# Helical minibinders against glycine cleavage system protein H

The lysine that carries protein H's lipoyl group sits in a loop at one edge of the site examined here. The target, glycine cleavage system protein H from an unclassified Desulfovibrio, faces a 63-residue binder with two helices. All structures and binding effects come from computation, not experiment.

Target sequence: MSLIPEDLRYSKDHMWVRMKDGEAVIGVTDYAQAQMDGITYMRIPSAGSHLAVGEVCGMVESSKPTKDLICPVKGEVAEANVALDSTPELCNKDPYGKGWILRIKTVEAPKDLMDAAAYADFCKTASK

Starting binder: SISPREFIKLIKRRFFVESDRLNKEIRRRVSSPGEAERLVDALNRIKTVFFARMDRLEEEVSQ

Here is the predicted structure of the unmutated complex.
């Protein structure tokens, strides 16, 4: 059973979002990393890049072909988690903590995100 | 020599790095903020289409 923190928001592309003071921290959910059979390599944007909702914000590799990471918010990357360059398994072991990917400055509240209960239902019935 | 799957991975890695660099270059080099935003939006869409196509091809050659 996947861990789904109650205080976060979730996208249909299996990204979590933590909002704080006009910024969003994002990462890959515990469910998604498990579905990928563990992330072994990733590339993420660097600070200064501008991202849009629904666009690729990361590429990942695992033992099997996987889908790319899809950005759940619009904004400018304020910080990228450089630890993931050498230690991508942080996304597998601590997806909601040390496995964070990007901190993004956003001027708009994210739209169409699920709470934890809705995301749990999504994972049970329609998730791929 | 290199397998088709490994070659697709190399293409994806390189495209990601270059598109990230261009994302930032547009903001630095394009004098009109509105035009810079439009170009970044276009680049992001191109990146997303590119990766969708490469991911599908990788899946096909891995079967």
């Amino acid at each position: 059973m996947s861990l789904i923190p109650e205080d976060l928001r979730y996208s249909k592309d299996h990204m979590w979002v933590r909002m704080k003071d006009g910024e969003a921290v994002i990462g890959v959910t515990d469910y998604a990393q498990a579905q990928m059979d563990g992330i072994t390599y990733m590339r993420i944007p660097s600070a200064g890049s501008h991202l849009a909702v629904g666009e690729v914000c990361g590429m990942v590799e695992s033992s099997k072909p996987t889908k790319d990471l899809i950005c759940p918010v619009k904004g400018e990357v304020a910080e990228a988690n450089v630890a993931l360059d050498s230690t991508p398994e942080l996304c597998n072991k601590d997806p909601y903590g040390k496995g964070w990917i990007l901190r993004i400055k956003t001027v708009e509240a994210p739209k169409d995100l699920m709470d934890a209960a809705a995301y749990a239902d999504f994972c049970k019935t329609a998730s791929k | 020599s290199i397998s088709p799957r490994e070659f697709i991975k190399l293409i994806k890695r390189r495209f990601f790095v270059e598109s990230d660099r261009l994302n930032k270059e547009i903001r630095r080099r394009v004098s009109s903020p509105g035009e810079a935003e439009r170009l970044v939006d276009a680049l992001n869409r191109i990146k997303t289409v590119f990766f969708a196509r490469m991911d599908r091809l990788e899946e096909e050659v891995s079967q």

Each mutant carries swaps in the template, the best binder so far, and is compared with it.

## Mutant 1

Swapping Asn23 to Thr, Arg27 to Asp and Thr48 to Arg gives a much poorer predicted binder. In the template, the first two lie against target His50, while Thr48 hydrogen-bonds to target Glu55 and Val56. The mutant cannot be placed reliably, so the cause is unresolved.

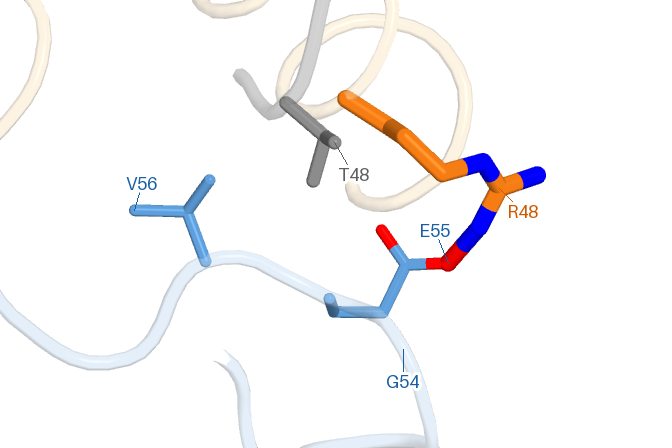
Thr48 to Arg beside target Gly54, Glu55 and Val56, with the old side chain gray, the new one orange and target residues blue. Dashes in these pictures mark polar contacts in a single prediction; the text goes by what most predictions agree on, which may be fewer bonds.

## Mutant 2

With Arg13 to His, Arg45 to Tyr and Glu58 to Arg, the design is a poorer predicted binder. His13, shorter and mostly uncharged, keeps target Met59 but loses Tyr41 and the salt bridge to Glu61. That may outweigh Arg58's new hydrogen bond to the target's Thr66 backbone. Binder position 45 remains peripheral.

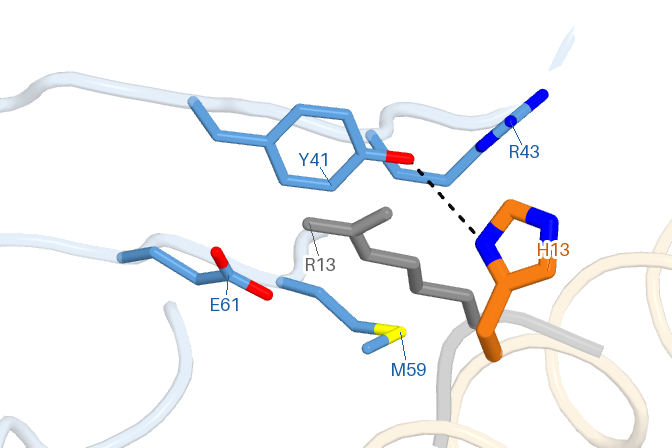
Arg13 to His with target Tyr41, Arg43, Met59 and Glu61.

## Mutant 3

Lys24 to Leu, Asn44 to Gly and Asp55 to Ser together make a better predicted binder, which becomes the template. In helix 1, Leu24 trades a hydrogen bond to target Ser46 for packing across Gly48 and Ser49. In helix 2, Gly44 gives up a bond to the target's His50 backbone, while Ser55 replaces like-charge crowding at target Asp68 with a hydrogen bond. Relieved repulsion plausibly helps, though no swap is isolated.

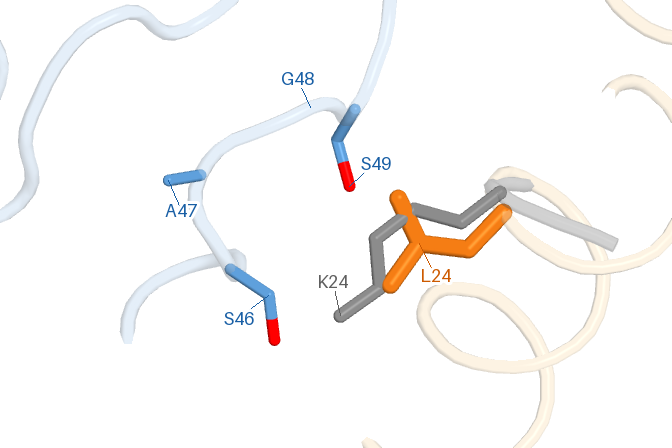
Lys24 to Leu with target Ser46, Ala47, Gly48 and Ser49.

## Mutant 4

Asp20 to Arg with Leu24 to Ala yields a much poorer predicted binder. No dependable binding position emerges. Asp20 accepts hydrogen bonds from target Ser46 and Ser49, a role for which long, positive arginine is ill suited, and alanine probably cannot match leucine's packing.

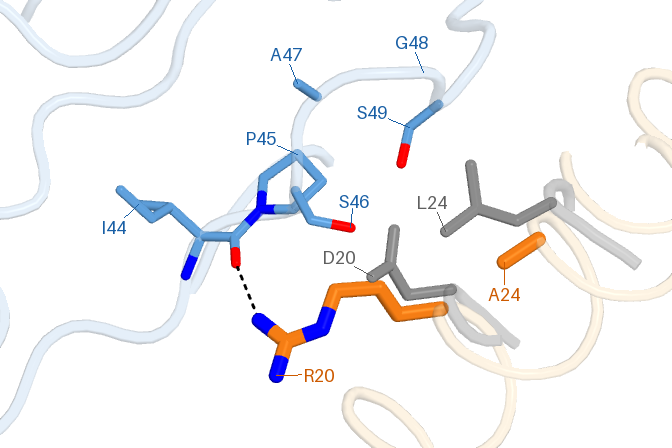
Asp20 to Arg and Leu24 to Ala along target Ile44 to Ser49.

## Mutant 5

The mutant combining Lys9 to Arg and Leu24 to Phe is a poorer predicted binder. Arg9 leaves target Thr66 to lie against Glu61 and bond to the Ser62 backbone. Phe24 finds no stable partner, suggesting that a rigid ring fits badly over target Gly48 and Ser49.

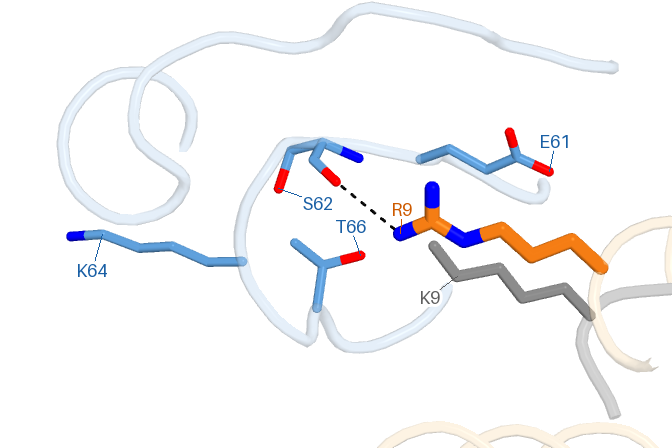
Lys9 to Arg with target Glu61, Ser62, Lys64 and Thr66.

## Mutant 6

Asn23 to Arg, Leu24 to Asn and Ser62 to Trp produce a much poorer predicted binder. Arg23 keeps its bond to the target's His50 backbone and gains a salt bridge to Glu55, while Trp62 covers target Ser63 to Pro65. However, binder positions 23 and 24 both lose their packing on target Ser49, which may matter more.

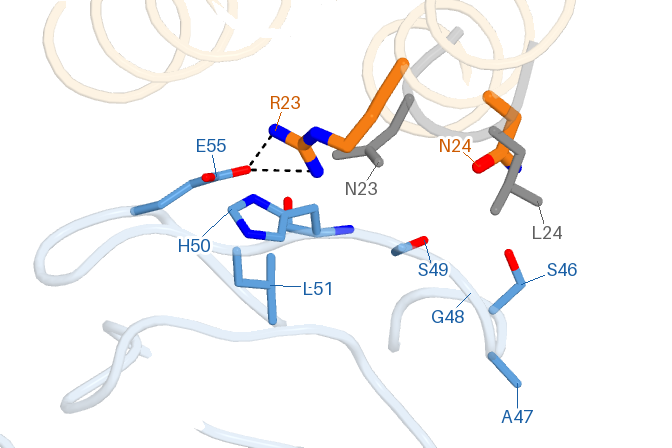
Asn23 to Arg and Leu24 to Asn with target Ser46 to Leu51 and Glu55.

## Mutant 7

Changing Arg13 to Lys, Phe16 to Leu and Thr48 to Val leaves a much poorer predicted binder. Its placement is uncertain. The template's Phe16 lies across target Arg43 to Pro45 and Val56 to Met59, a patch that leucine may underfill. Losing Arg13's broad guanidinium group near target Glu61 could also contribute.

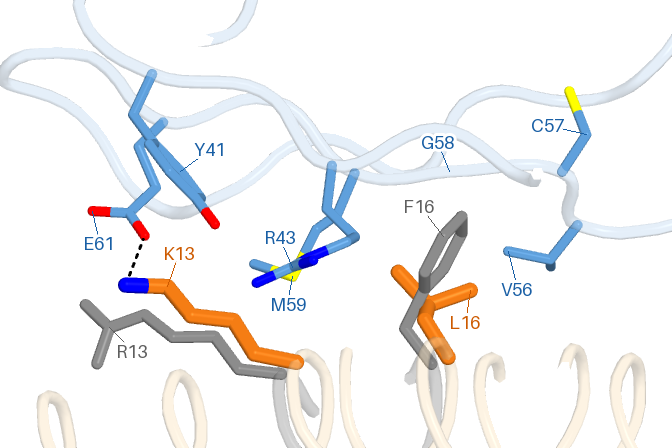
Phe16 to Leu and Arg13 to Lys with target Tyr41, Arg43, Val56 to Met59 and Glu61.

## Mutant 8

Phe16 to Tyr plus Glu59 to Asn gives a poorer predicted binder. Tyr16 gains a hydrogen bond to the target's Cys57 backbone but loses Pro45, so accommodating the hydroxyl may shift the ring unfavorably. Asn59, like the glutamate before it, only grazes target Pro65.

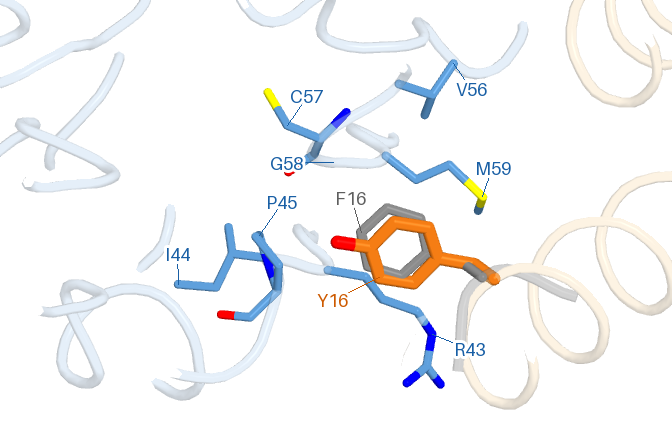
Phe16 to Tyr with target Arg43 to Pro45 and Val56 to Met59.

## Mutant 9

Pairing Phe16 to Trp with Lys47 to Arg results in a poorer predicted binder. Trp16 reaches the same target residues as phenylalanine, so its extra bulk adds no partners. Arg47 retains the salt bridge to target Glu55 but loses lysine's packing there and both its packing and backbone bond at Val56, a plausible cost.

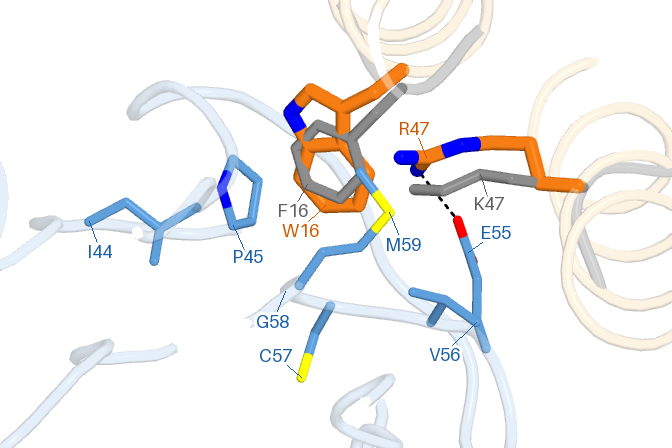
Phe16 to Trp and Lys47 to Arg with target Ile44, Pro45 and Glu55 to Met59.

## Mutant 10

With Lys9 to Arg and Phe51 to Met, the design is a better predicted binder and becomes the template. Arg9 lies against target Glu61 and hydrogen-bonds to Thr66 and the backbones of Ser62 and Lys64. Flexible Met51 stays on target Val56 and Met59 while clearing Asp68. Arg9 makes fewer bonds in mutant 5, so its value probably depends on the accompanying residues.

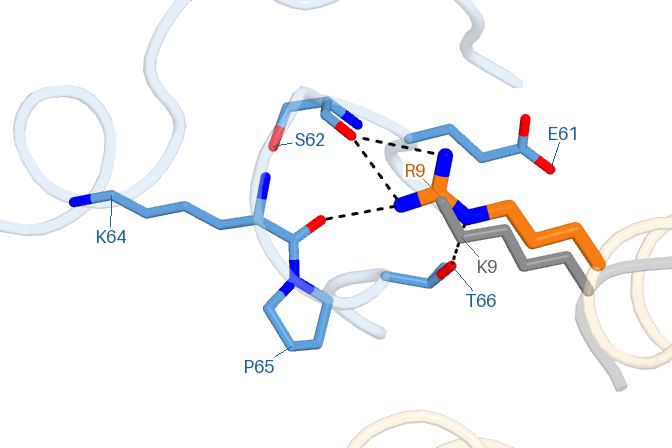
Lys9 to Arg with target Glu61, Ser62, Lys64, Pro65 and Thr66.

## Mutant 11

Leu10 to Met with Arg27 to Trp gives an about equally good predicted binder, and the template stays. Binder position 10 has no lasting target contact in either form. Trp27 rests on target His50, as arginine does, and adds a hydrogen bond without evident benefit.

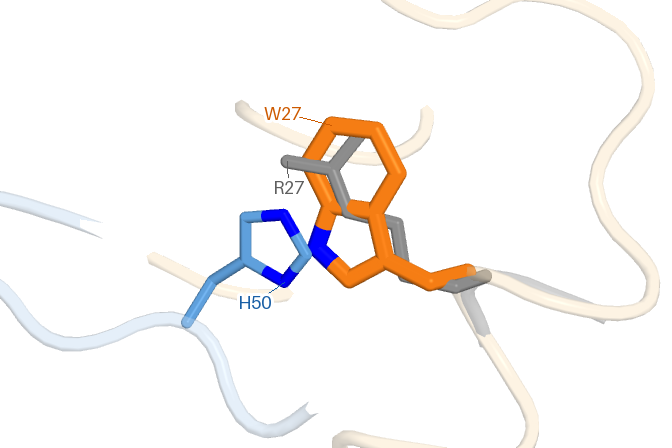
Arg27 to Trp beside target His50.

## Mutant 12

Lys12 to Arg and Arg27 to Trp leave predicted binding essentially unchanged, so neither is kept. Arg12 preserves the salt bridge to target Asp68 and contact with Thr66 but leaves Met59. Trp27 again bonds to target His50. Both positions appear tolerant of these swaps.

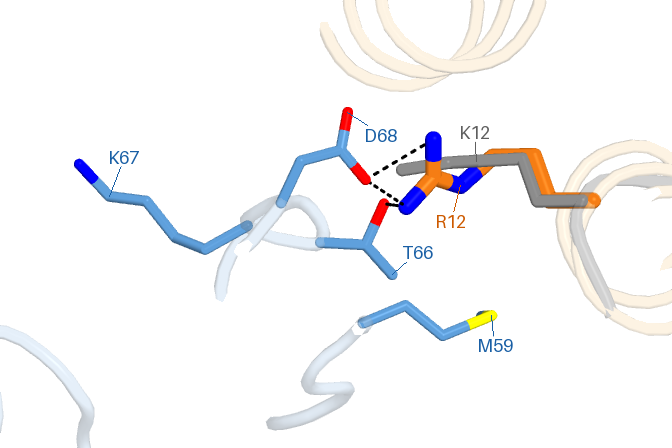
Lys12 to Arg with target Met59, Thr66, Lys67 and Asp68.

## Mutant 13

Swapping Asp20 to Gln and Leu24 to Asn makes a much poorer predicted binder. Longer, neutral Gln20 still bonds to the target's Ser46 side chain but loses its backbone and Ser49. Asn24 abandons target Gly48 and Ser49. Together they probably loosen the hold on this loop and strand.

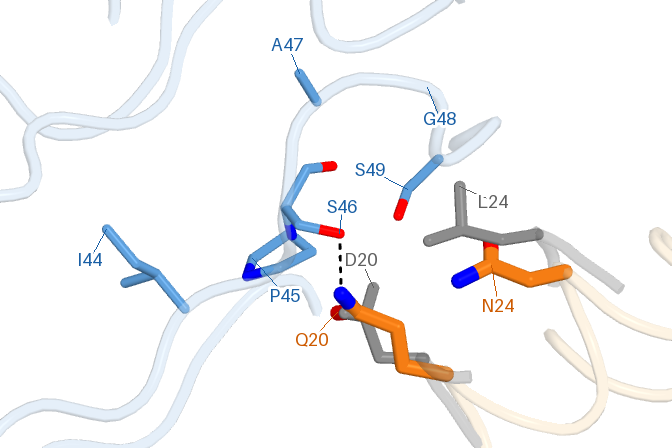
Asp20 to Gln and Leu24 to Asn along target Ile44 to Ser49.

## Mutant 14

The combination of Phe16 to Trp, Asp20 to Glu and Met51 to Tyr is a poorer predicted binder. Trp16 and Tyr51 add contact with target Met59 and Asp68 respectively, but Glu20 loses target Pro45 and Ser49. Binder Arg9 also sheds hydrogen bonds and Lys12 its salt bridge, suggesting that the larger side chains disturb the fit.

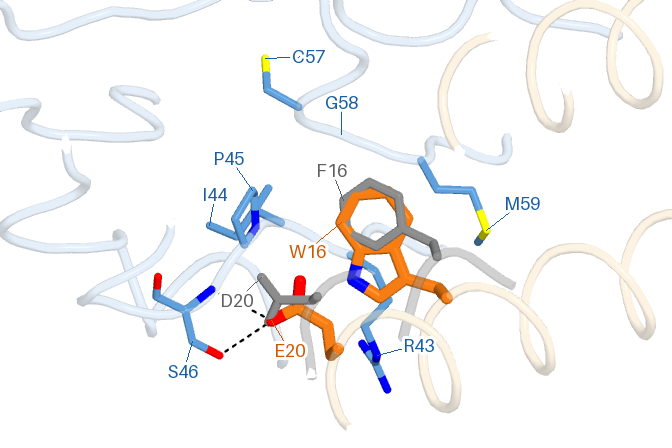
Phe16 to Trp and Asp20 to Glu with target Arg43 to Ser46 and Cys57 to Met59.

## Mutant 15

Lys12 to Arg with Asp41 to Glu yields a comparable predicted binder, and the template is retained. Arg12 again pairs with target Asp68, and the longer Glu41 reaches target Lys74. That new salt bridge may be offset by binder Glu58 losing target Pro65 and Thr66.

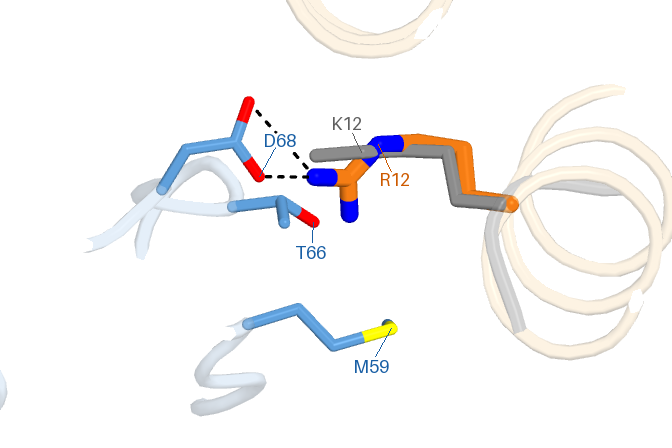
Lys12 to Arg with target Met59, Thr66 and Asp68.

## Mutant 16

Arg5 to Glu, Asp20 to Glu and Leu24 to Lys give a much poorer predicted binder. Glu5 cannot donate arginine's hydrogen bonds to the target's Ser62 and Ser63 backbones. Glu20 again misses target Ser49, and Lys24 exchanges packing on Gly48 and Ser49 for bonds to Ser46 and Ala47. Weakening two separate anchors may explain the large drop.

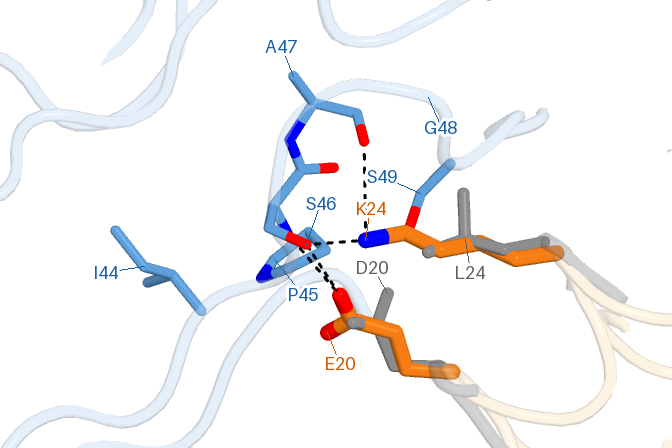
Asp20 to Glu and Leu24 to Lys along target Ile44 to Ser49.

## What the target favors

Mutant 10 is the best design and a much better predicted binder than the start. It carries Lys9 to Arg, Lys24 to Leu, Asn44 to Gly, Phe51 to Met and Asp55 to Ser.

Final binder: SISPREFIRLIKRRFFVESDRLNLEIRRRVSSPGEAERLVDALGRIKTVFMARMSRLEEEVSQ

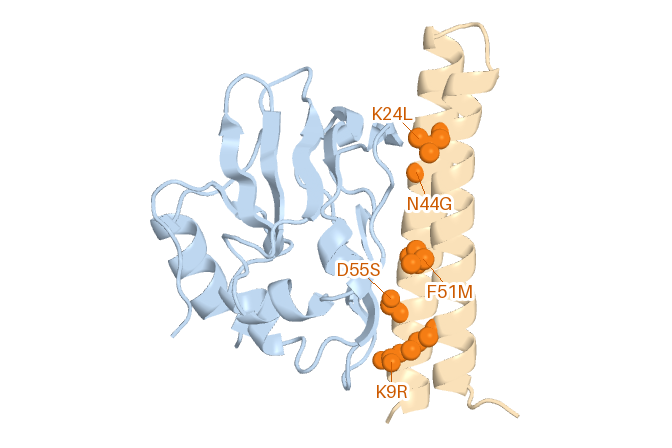
The final complex, with the target pale blue, the binder pale orange and side chains that differ from the start as orange spheres.

Because swaps come in groups, individual preferences are inferences. On helix 1, the predictions favor Phe16 over the target's Pro45 and Gly58 patch, short, acidic Asp20 between target Ser46 and Ser49, and aliphatic Leu24 on target Gly48 and Ser49, with binder Asn23 alongside. Arginines at binder positions 5, 9 and 13 suit the target's Glu61 and the loop beyond it, and either lysine or arginine at 12 pairs with target Asp68.

On helix 2, they favor Lys47 against target Glu55 and Val56, flexible, nonpolar Met51 on target Val56 and Met59, and neutral Ser55 beside target Asp68. They disfavor resizing Phe16, lengthening Asp20, replacing Leu24 with small, polar or aromatic residues, and crowding target Asp68 with negative charge.